The target is YdeE, a predicted transcriptional regulator from Mucilaginibacter with an AraC-type DNA-binding domain; the sequence here may cover only one domain.

Target sequence: MEKIELEGFFLLGISVRTTNENGQSAKDIGELWERFMGDNVLEQITGRMSDDIYCVYTDYESDHTRPYTAVLGCKVKSLDNAPEGLIGLVVFATSYVKYVAKGRLPDCVAETWQHVWNNTLNRTYIADFDVWGAKAQNPEDAEVEIYVGIA

Starting design, a 91-residue minibinder: SEERRRRLEREFKRLVRRLKRLLREDGQFELVEQVERFVEGTDDLIEITFHMVALPLHLKYRPGRFRSREILREIQETVREIFRVLKRLSQ

A model of the two together, with the target as the first chain:
Amino acid sequence: MEKIELEGFFLLGISVRTTNENGQSAKDIGELWERFMGDNVLEQITGRMSDDIYCVYTDYESDHTRPYTAVLGCKVKSLDNAPEGLIGLVVFATSYVKYVAKGRLPDCVAETWQHVWNNTLNRTYIADFDVWGAKAQNPEDAEVEIYVGIA
Amino acid sequence: SEERRRRLEREFKRLVRRLKRLLREDGQFELVEQVERFVEGTDDLIEITFHMVALPLHLKYRPGRFRSREILREIQETVREIFRVLKRLSQ
Repeated sequence: MEKIELEGFFLLGISVRTTNENGQSAKDIGELWERFMGDNVLEQITGRMSDDIYCVYTDYESDHTRPYTAVLGCKVKSLDNAPEGLIGLVVFATSYVKYVAKGRLPDCVAETWQHVWNNTLNRTYIADFDVWGAKAQNPEDAEVEIYVGIA
Repeated sequence: SEERRRRLEREFKRLVRRLKRLLREDGQFELVEQVERFVEGTDDLIEITFHMVALPLHLKYRPGRFRSREILREIQETVREIFRVLKRLSQ
């Protein structure tokens, strides 16, 4: 378990409101990815700092057992002149615990989040995220970084 | 409806066959095997979606591996069409 300090950043993307109850988030987040890819949202995000795709979990009603918003997008230098139809998000500088989900998609990511939920972390529930980059290219043996905000 | 779902499933299979043809034409045989194992090897729509996500990531980070710019463009469009069909199947 690795603690890390990160600078704040800006994200442009698309979002969905969801819950972990009854497997709803697997469906809703899957549909968010389908929309992101099918509508070519990546090409709409001008000013991308990289092509890594961030899934940010934020706007928690309370903790992981209550509703929250998932935002799927890319890191950008500025939220100025955001394209119509995309939302902007500010992720503030803070401390995280970093995990690396490794294995078959999507199970390795889901299992890592299950581990996070079962840990006694002092989570802030302000913003958490996973990063889908070059190491997610092999669906049988992917690596996805997961950052969990802590106090 | 069930009839609409069956039509979408046939369209999905057609697009996956097109994707494999394009990948083979460019000599991307490892990716053809990936599609066969992880896209055609399951009926779980959530698994299919996330296994498909790995492919646009590959295209984005390794475009120089593709021999033809025109074929790469056709692959990218076919992948987008597949995601559009998956979205409709998920609804």

The structures are computed rather than measured, so read every effect on binding as a prediction.

The binder lays its third helix across the target. There its Phe50 rests against the target's Gly30, Trp33, Pro106 and Trp132, its Val53 against Trp33 and Met37, and its Tyr61 hydrogen bonds to Asp52. On one side, the binder's second helix meets target loop residues Arg104, Pro139 and Glu140. On the other, its fourth helix follows the target from Glu31 to Asn40.

Suppose I claim that the Ala54Val variant is a better binder than the starting design. Agree or disagree? Disagree; it is predicted to bind far worse. Valine touches the target's Gln137 and Pro139 just as alanine does, while the binder's Tyr61 stops packing against the target's Asp51. A branched side chain in the third helix may simply be too bulky beside this loop. Alanine stays.

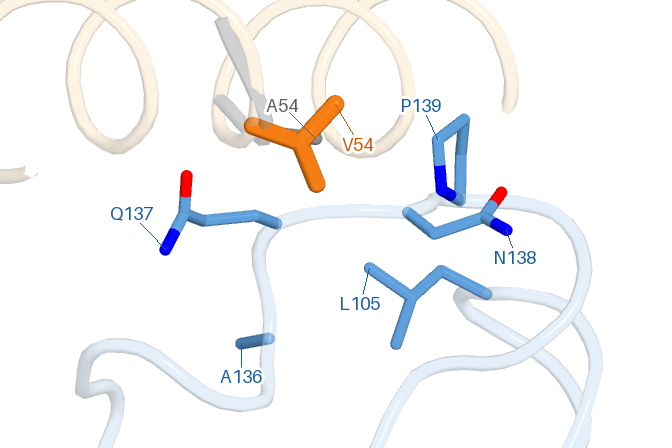
Ala54Val beside the target's Gln137 and Pro139, with the old side chain gray, the new one orange and target residues blue. The close-ups each come from a single predicted structure, whose polar contacts are dashed; a bond that most other predictions lack is treated as absent in the text.

Does the variant with Thr49Lys, Ala54Thr and Ser90His bind less or more avidly than the running best, still the starting design? Far less avidly, by prediction. The binder's Thr49 and Ser90 both hydrogen bond to the target's Glu34 beforehand; afterwards, no reliable placement emerges. Threonine branches like valine, making position 54 a suspect, but the three mutations cannot be separated.

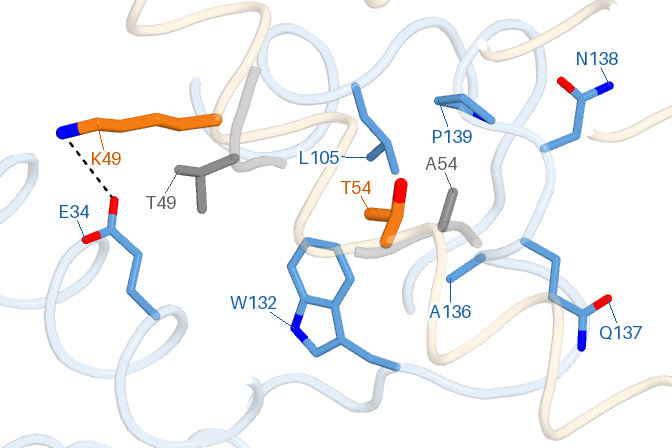
Ala54Thr and Thr49Lys with the target's Glu34, Gln137 and Pro139.

Could you tell me whether Lys87Tyr loses or gains affinity? It gains predicted affinity. On the binder's fourth helix, lysine touches only the target's Arg35, whereas tyrosine lies against Glu31, Glu34 and Arg35. The binder's Ser90 also gains hydrogen bonds to the target's Lys27 and Glu31. The ring probably covers more of this helix while removing a positive charge beside arginine. This variant becomes the running best.

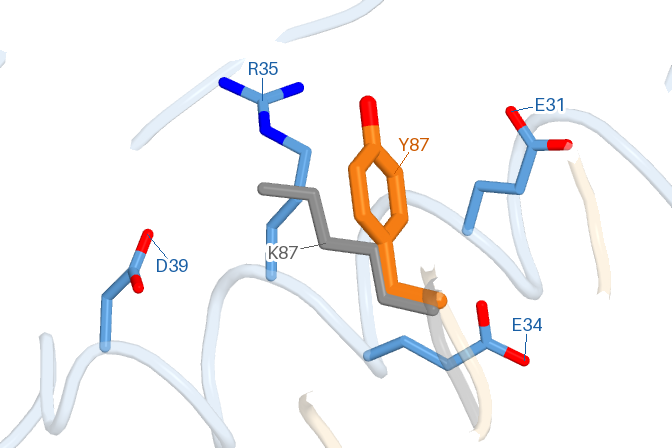
Lys87Tyr with the target's Glu31, Glu34 and Arg35.

Does binding rise after Phe38Lys, Thr49Phe and Ala54Val? No, the predicted binding falls steeply, and the binder finds no dependable position. The mutations remove a ring lying against the target's Arg104, Pro139 and Glu140, and a hydroxyl bonded to its Glu34. Since Ala54Val is already very costly alone, we learn little about the other two.

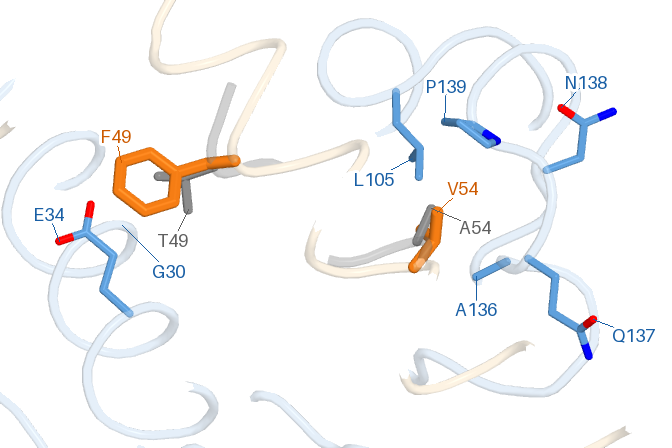
Ala54Val and Thr49Phe with the target's Glu34, Gln137 and Pro139.

My next claim is that Gln34Met betters the running best. Do you agree? You should disagree; modelled binding is worse. Both side chains reach from the binder's second helix to the target's Pro139, and the binder's Val53 even gains contact with the target's Met37. The contacts do not explain the loss, and glutamine stays.

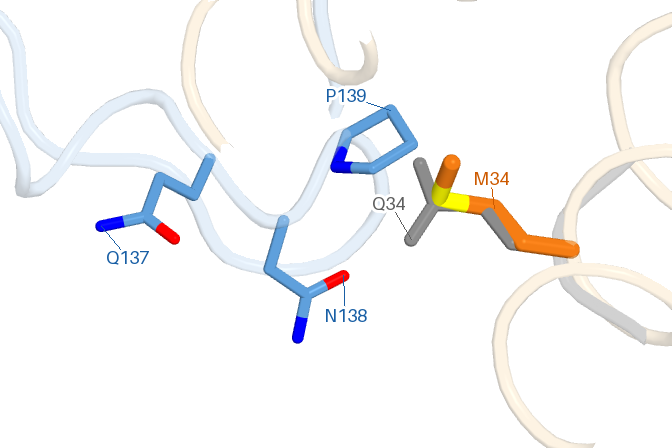
Gln34Met near the target's Gln137, Asn138 and Pro139.

May I ask whether His51Ala binds less or more avidly than the running best? About equally avidly, in the prediction. Histidine, on the binder's third helix, hydrogen bonds to the backbone of the target's Leu105 and leans on Pro139; alanine only grazes Pro139. That bond apparently contributes little overall, perhaps because water can satisfy the same groups. With nothing gained, histidine remains.

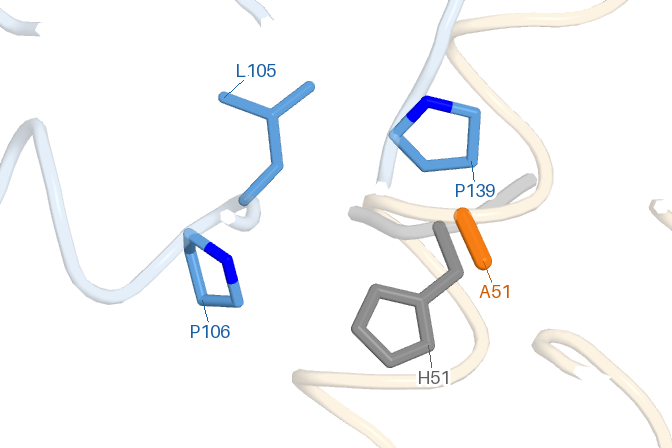
His51Ala with the target's Leu105, Pro106 and Pro139.

Would you say that Thr49Glu, Arg84His and Ser90Arg together lose or gain affinity? They lose a great deal of predicted affinity, leaving the binder's placement uncertain. Beforehand, its Thr49 bonds to the target's Glu34, its Arg84 to the Gly38 backbone, and its Ser90 to Lys27, Glu31 and Glu34. A glutamate at 49 could repel Glu34, and arginine may not fit where serine does, though neither is tested alone.

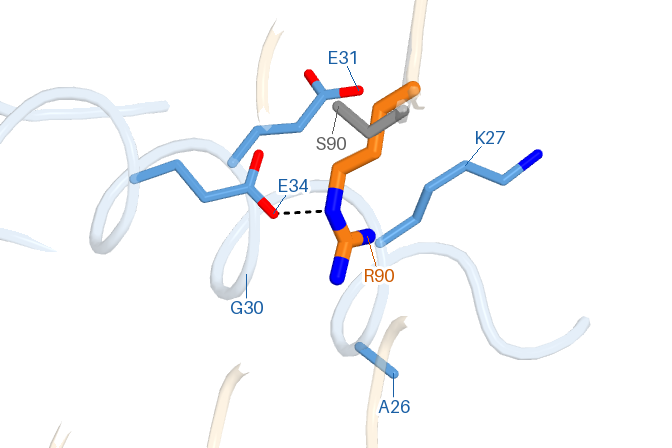
Ser90Arg with the target's Lys27, Glu31 and Glu34.

Can you determine whether binding rises after Tyr87Phe? No, it is predicted to fall. Phenylalanine still covers the target's Glu31, Glu34 and Arg35, its backbone bonds to Glu34, and the binder's Glu47 gains a salt bridge to the target's Arg104. The contacts therefore offer no clear cause. The only chemical difference is the hydroxyl, which may suit these charged surroundings better than a bare ring. Tyrosine stays.

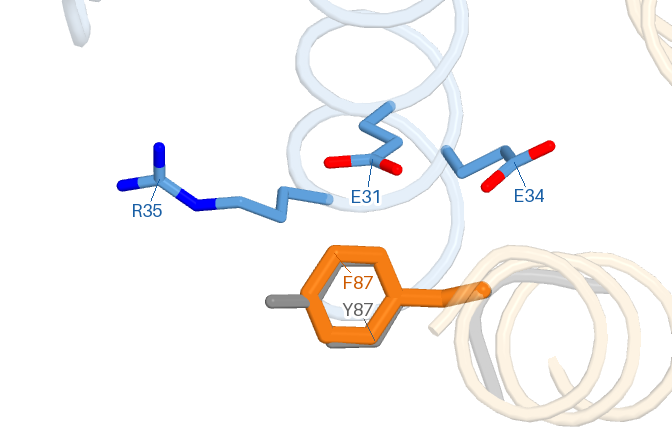
Tyr87Phe with the target's Glu31, Glu34 and Arg35.

Here is a claim: Gln34Asp, His51Phe and Leu86Phe make a better binder. Agree or disagree? Disagree; the prediction is far worse. The shorter Asp34 loses its hold on the target's Pro139, Phe51 touches that proline but cannot bond to Leu105, and Phe86 meets the target's Glu34 as leucine does. The binder's Phe38, Ile46 and Phe50 lose contact with the target's Pro139, Ala26 and Gly30, respectively. Since alanine is tolerated at 51, the missing hydrogen bond is an unlikely explanation; added bulk or the aspartate may matter more.

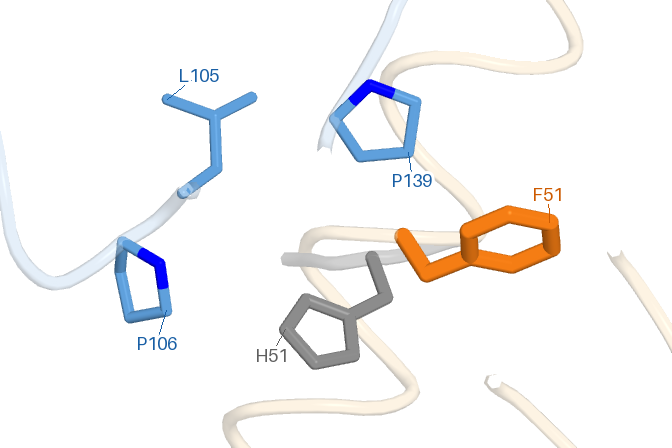
His51Phe with the target's Leu105, Pro106 and Pro139.

Is binding less or more avid with Phe50Glu, Ala54Gln and Leu86Trp? It is expected to be much less avid, and no convincing complex forms. Glutamate puts a charge where the binder's ring lies against the target's Trp33, Pro106 and Trp132, which is likely costly. But position 54 also grows again, as does 86 beside the target's Glu34, so the blame cannot be assigned.

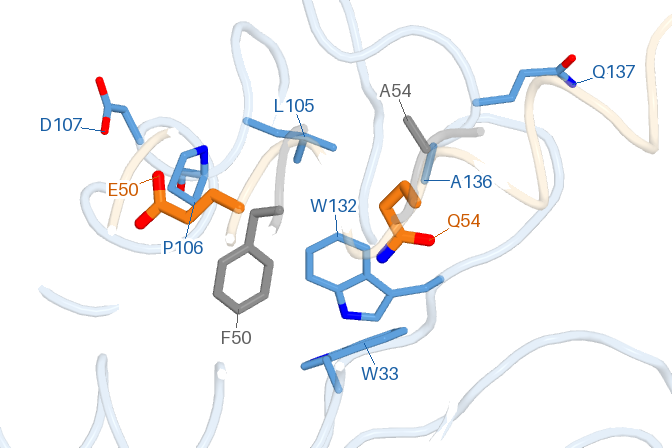
Phe50Glu and Ala54Gln, laid onto the earlier design's pose, with the target's Trp33, Pro106, Trp132 and Gln137.

I'd be thankful for your view on Phe83Ile: does it lose or gain affinity? It loses predicted affinity, by a wide margin. Phenylalanine, on the binder's fourth helix, rests on the target's Glu34 and Met37; with isoleucine, the binder has no trustworthy placement. Both are hydrophobic, so the difference probably lies in shape, isoleucine being shorter and branched near the backbone.

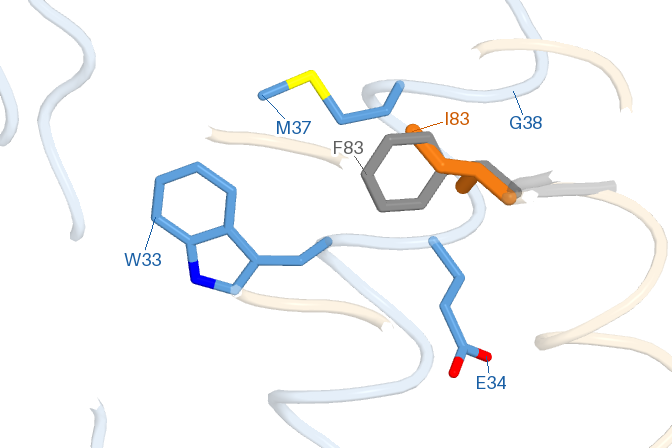
Phe83Ile, laid onto the earlier design's pose, with the target's Glu34 and Met37.

Does binding rise after Pro56Met, Arg62Asn and Phe83Arg? No, it stays about flat in the prediction. Arg83 keeps contact with the target's Met37 and hydrogen bonds to its backbone and to Asn40. Met56 adds the target's Leu42 to proline's contact with Met37, and Asn62 bonds to the target's Gln137, which arginine hardly reaches. Meanwhile, the binder's Gln34 and Phe38 slip off the target's Pro139. In this company, position 83 needs no ring, and length may be what counts. The running best is unchanged.

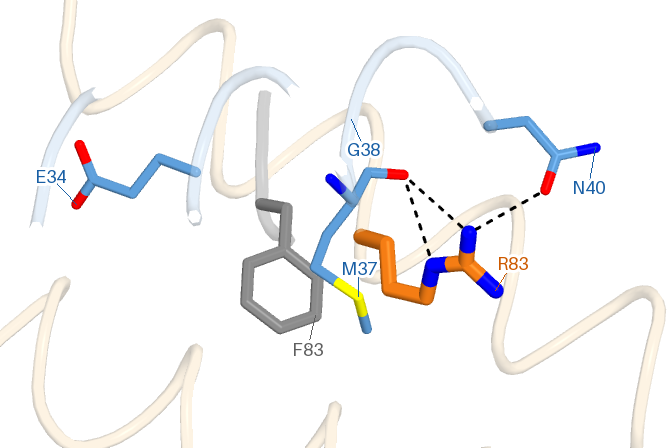
Phe83Arg with the target's Glu34, Met37 and Asn40.

Suppose I claim that Lys13Arg, Phe38Asn and Pro56Ala improve on the running best. Agree or disagree? Agree; this variant is predicted to bind better. Asn38 replaces a ring's packing with hydrogen bonds to the target's Arg104 and Glu140, plausibly a better match for charged neighbours. Ala56 keeps proline's contact with the target's Met37 and may steady the third helix. Position 13, on the first helix, has no lasting target contact either way. The binder's Glu47 also gains a salt bridge to the target's Arg104 and contact with Pro106. No mutation earns the credit alone, and all three carry forward.

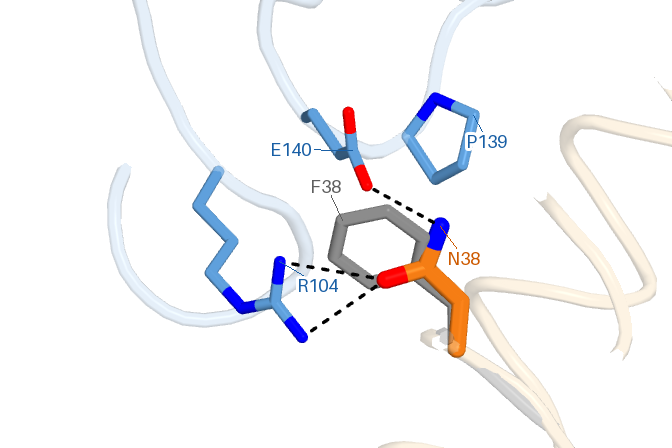
Phe38Asn with the target's Arg104, Pro139 and Glu140.

May I ask whether Phe50Trp, Lys60Asp and Arg62His bind less or more avidly than this running best? About equally, as modelled. Trp50 keeps the target's Trp33, Pro106 and Trp132, trading Gly30 for Ile29. Asp60 gives up lysine's salt bridges to the target's Glu43 and Asp51, but also removes a positive charge near Arg48. His62 gains a hydrogen bond to the target's Gln137. Gains and losses may cancel, and none of these mutations is kept.

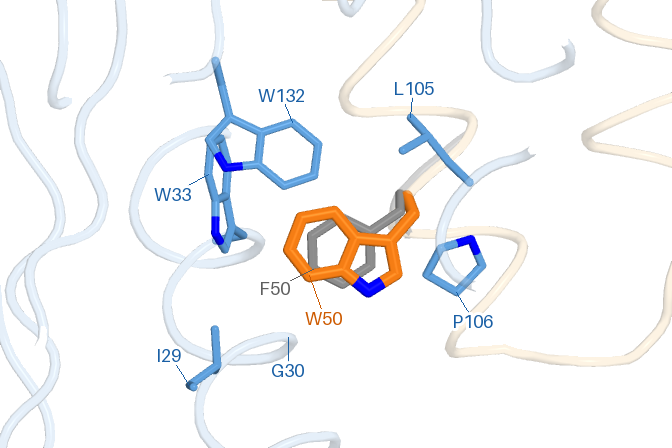
Phe50Trp with the target's Ile29, Trp33, Pro106 and Trp132.

Could you tell me whether Phe50Arg, Val53Asn and Arg62Glu lose or gain affinity? They lose heavily in predicted affinity, and the binder adopts a different pose. Arg50 now touches the target's Ile126, Asn53 meets its Leu89 and Val90, and Glu62 finds no steady partner. Making both residues that cover the target's Trp33 polar probably removes the hold on the original site, though the mutations are not separated.

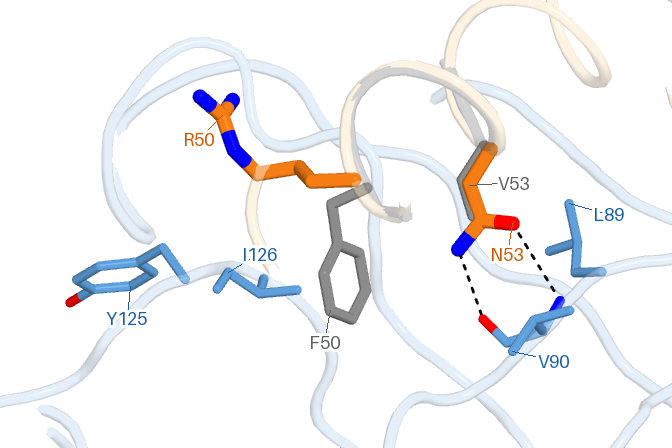
Phe50Arg and Val53Asn, with the old binder laid onto the new pose, near the target's Leu89, Val90 and Ile126.

The best design overall carries Lys13Arg, Phe38Asn, Pro56Ala and Lys87Tyr. It is predicted to bind far better than the start, with a confidently modelled interface.

Final design: SEERRRRLEREFRRLVRRLKRLLREDGQFELVEQVERNVEGTDDLIEITFHMVALALHLKYRPGRFRSREILREIQETVREIFRVLYRLSQ

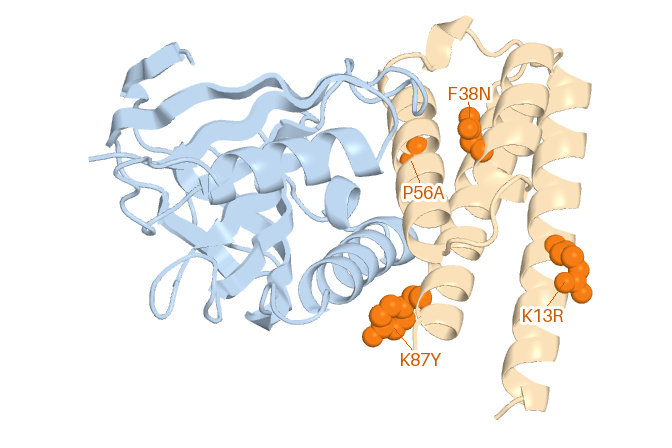
The final complex, with the target pale blue, the binder pale orange and side chains that differ from the start as orange spheres.

So what does this target want? The predictions favor a hydrophobic centre on the binder's third helix: an aromatic ring at 50 and valine at 53 over the target's Trp33, with small alanine at 54 against its Gln137 and Pro139. The binder's Tyr61, never varied, holds the target's Asp51 and Asp52 further along, while His51 appears dispensable.

Around that centre, they favor tyrosine at binder position 87 over lysine or phenylalanine, glutamine at 34, and a long side chain at 83 reaching the target's Met37. Evidence from combined mutations also supports asparagine at 38 facing the target's Arg104 and Glu140, alanine at 56, and small hydroxyl residues at 49 and 90 beside its Glu34. The clearest things to avoid are valine at 54 and isoleucine at 83. Other enlargements at 54 and charges at 50 also look risky, though they appear only alongside other mutations.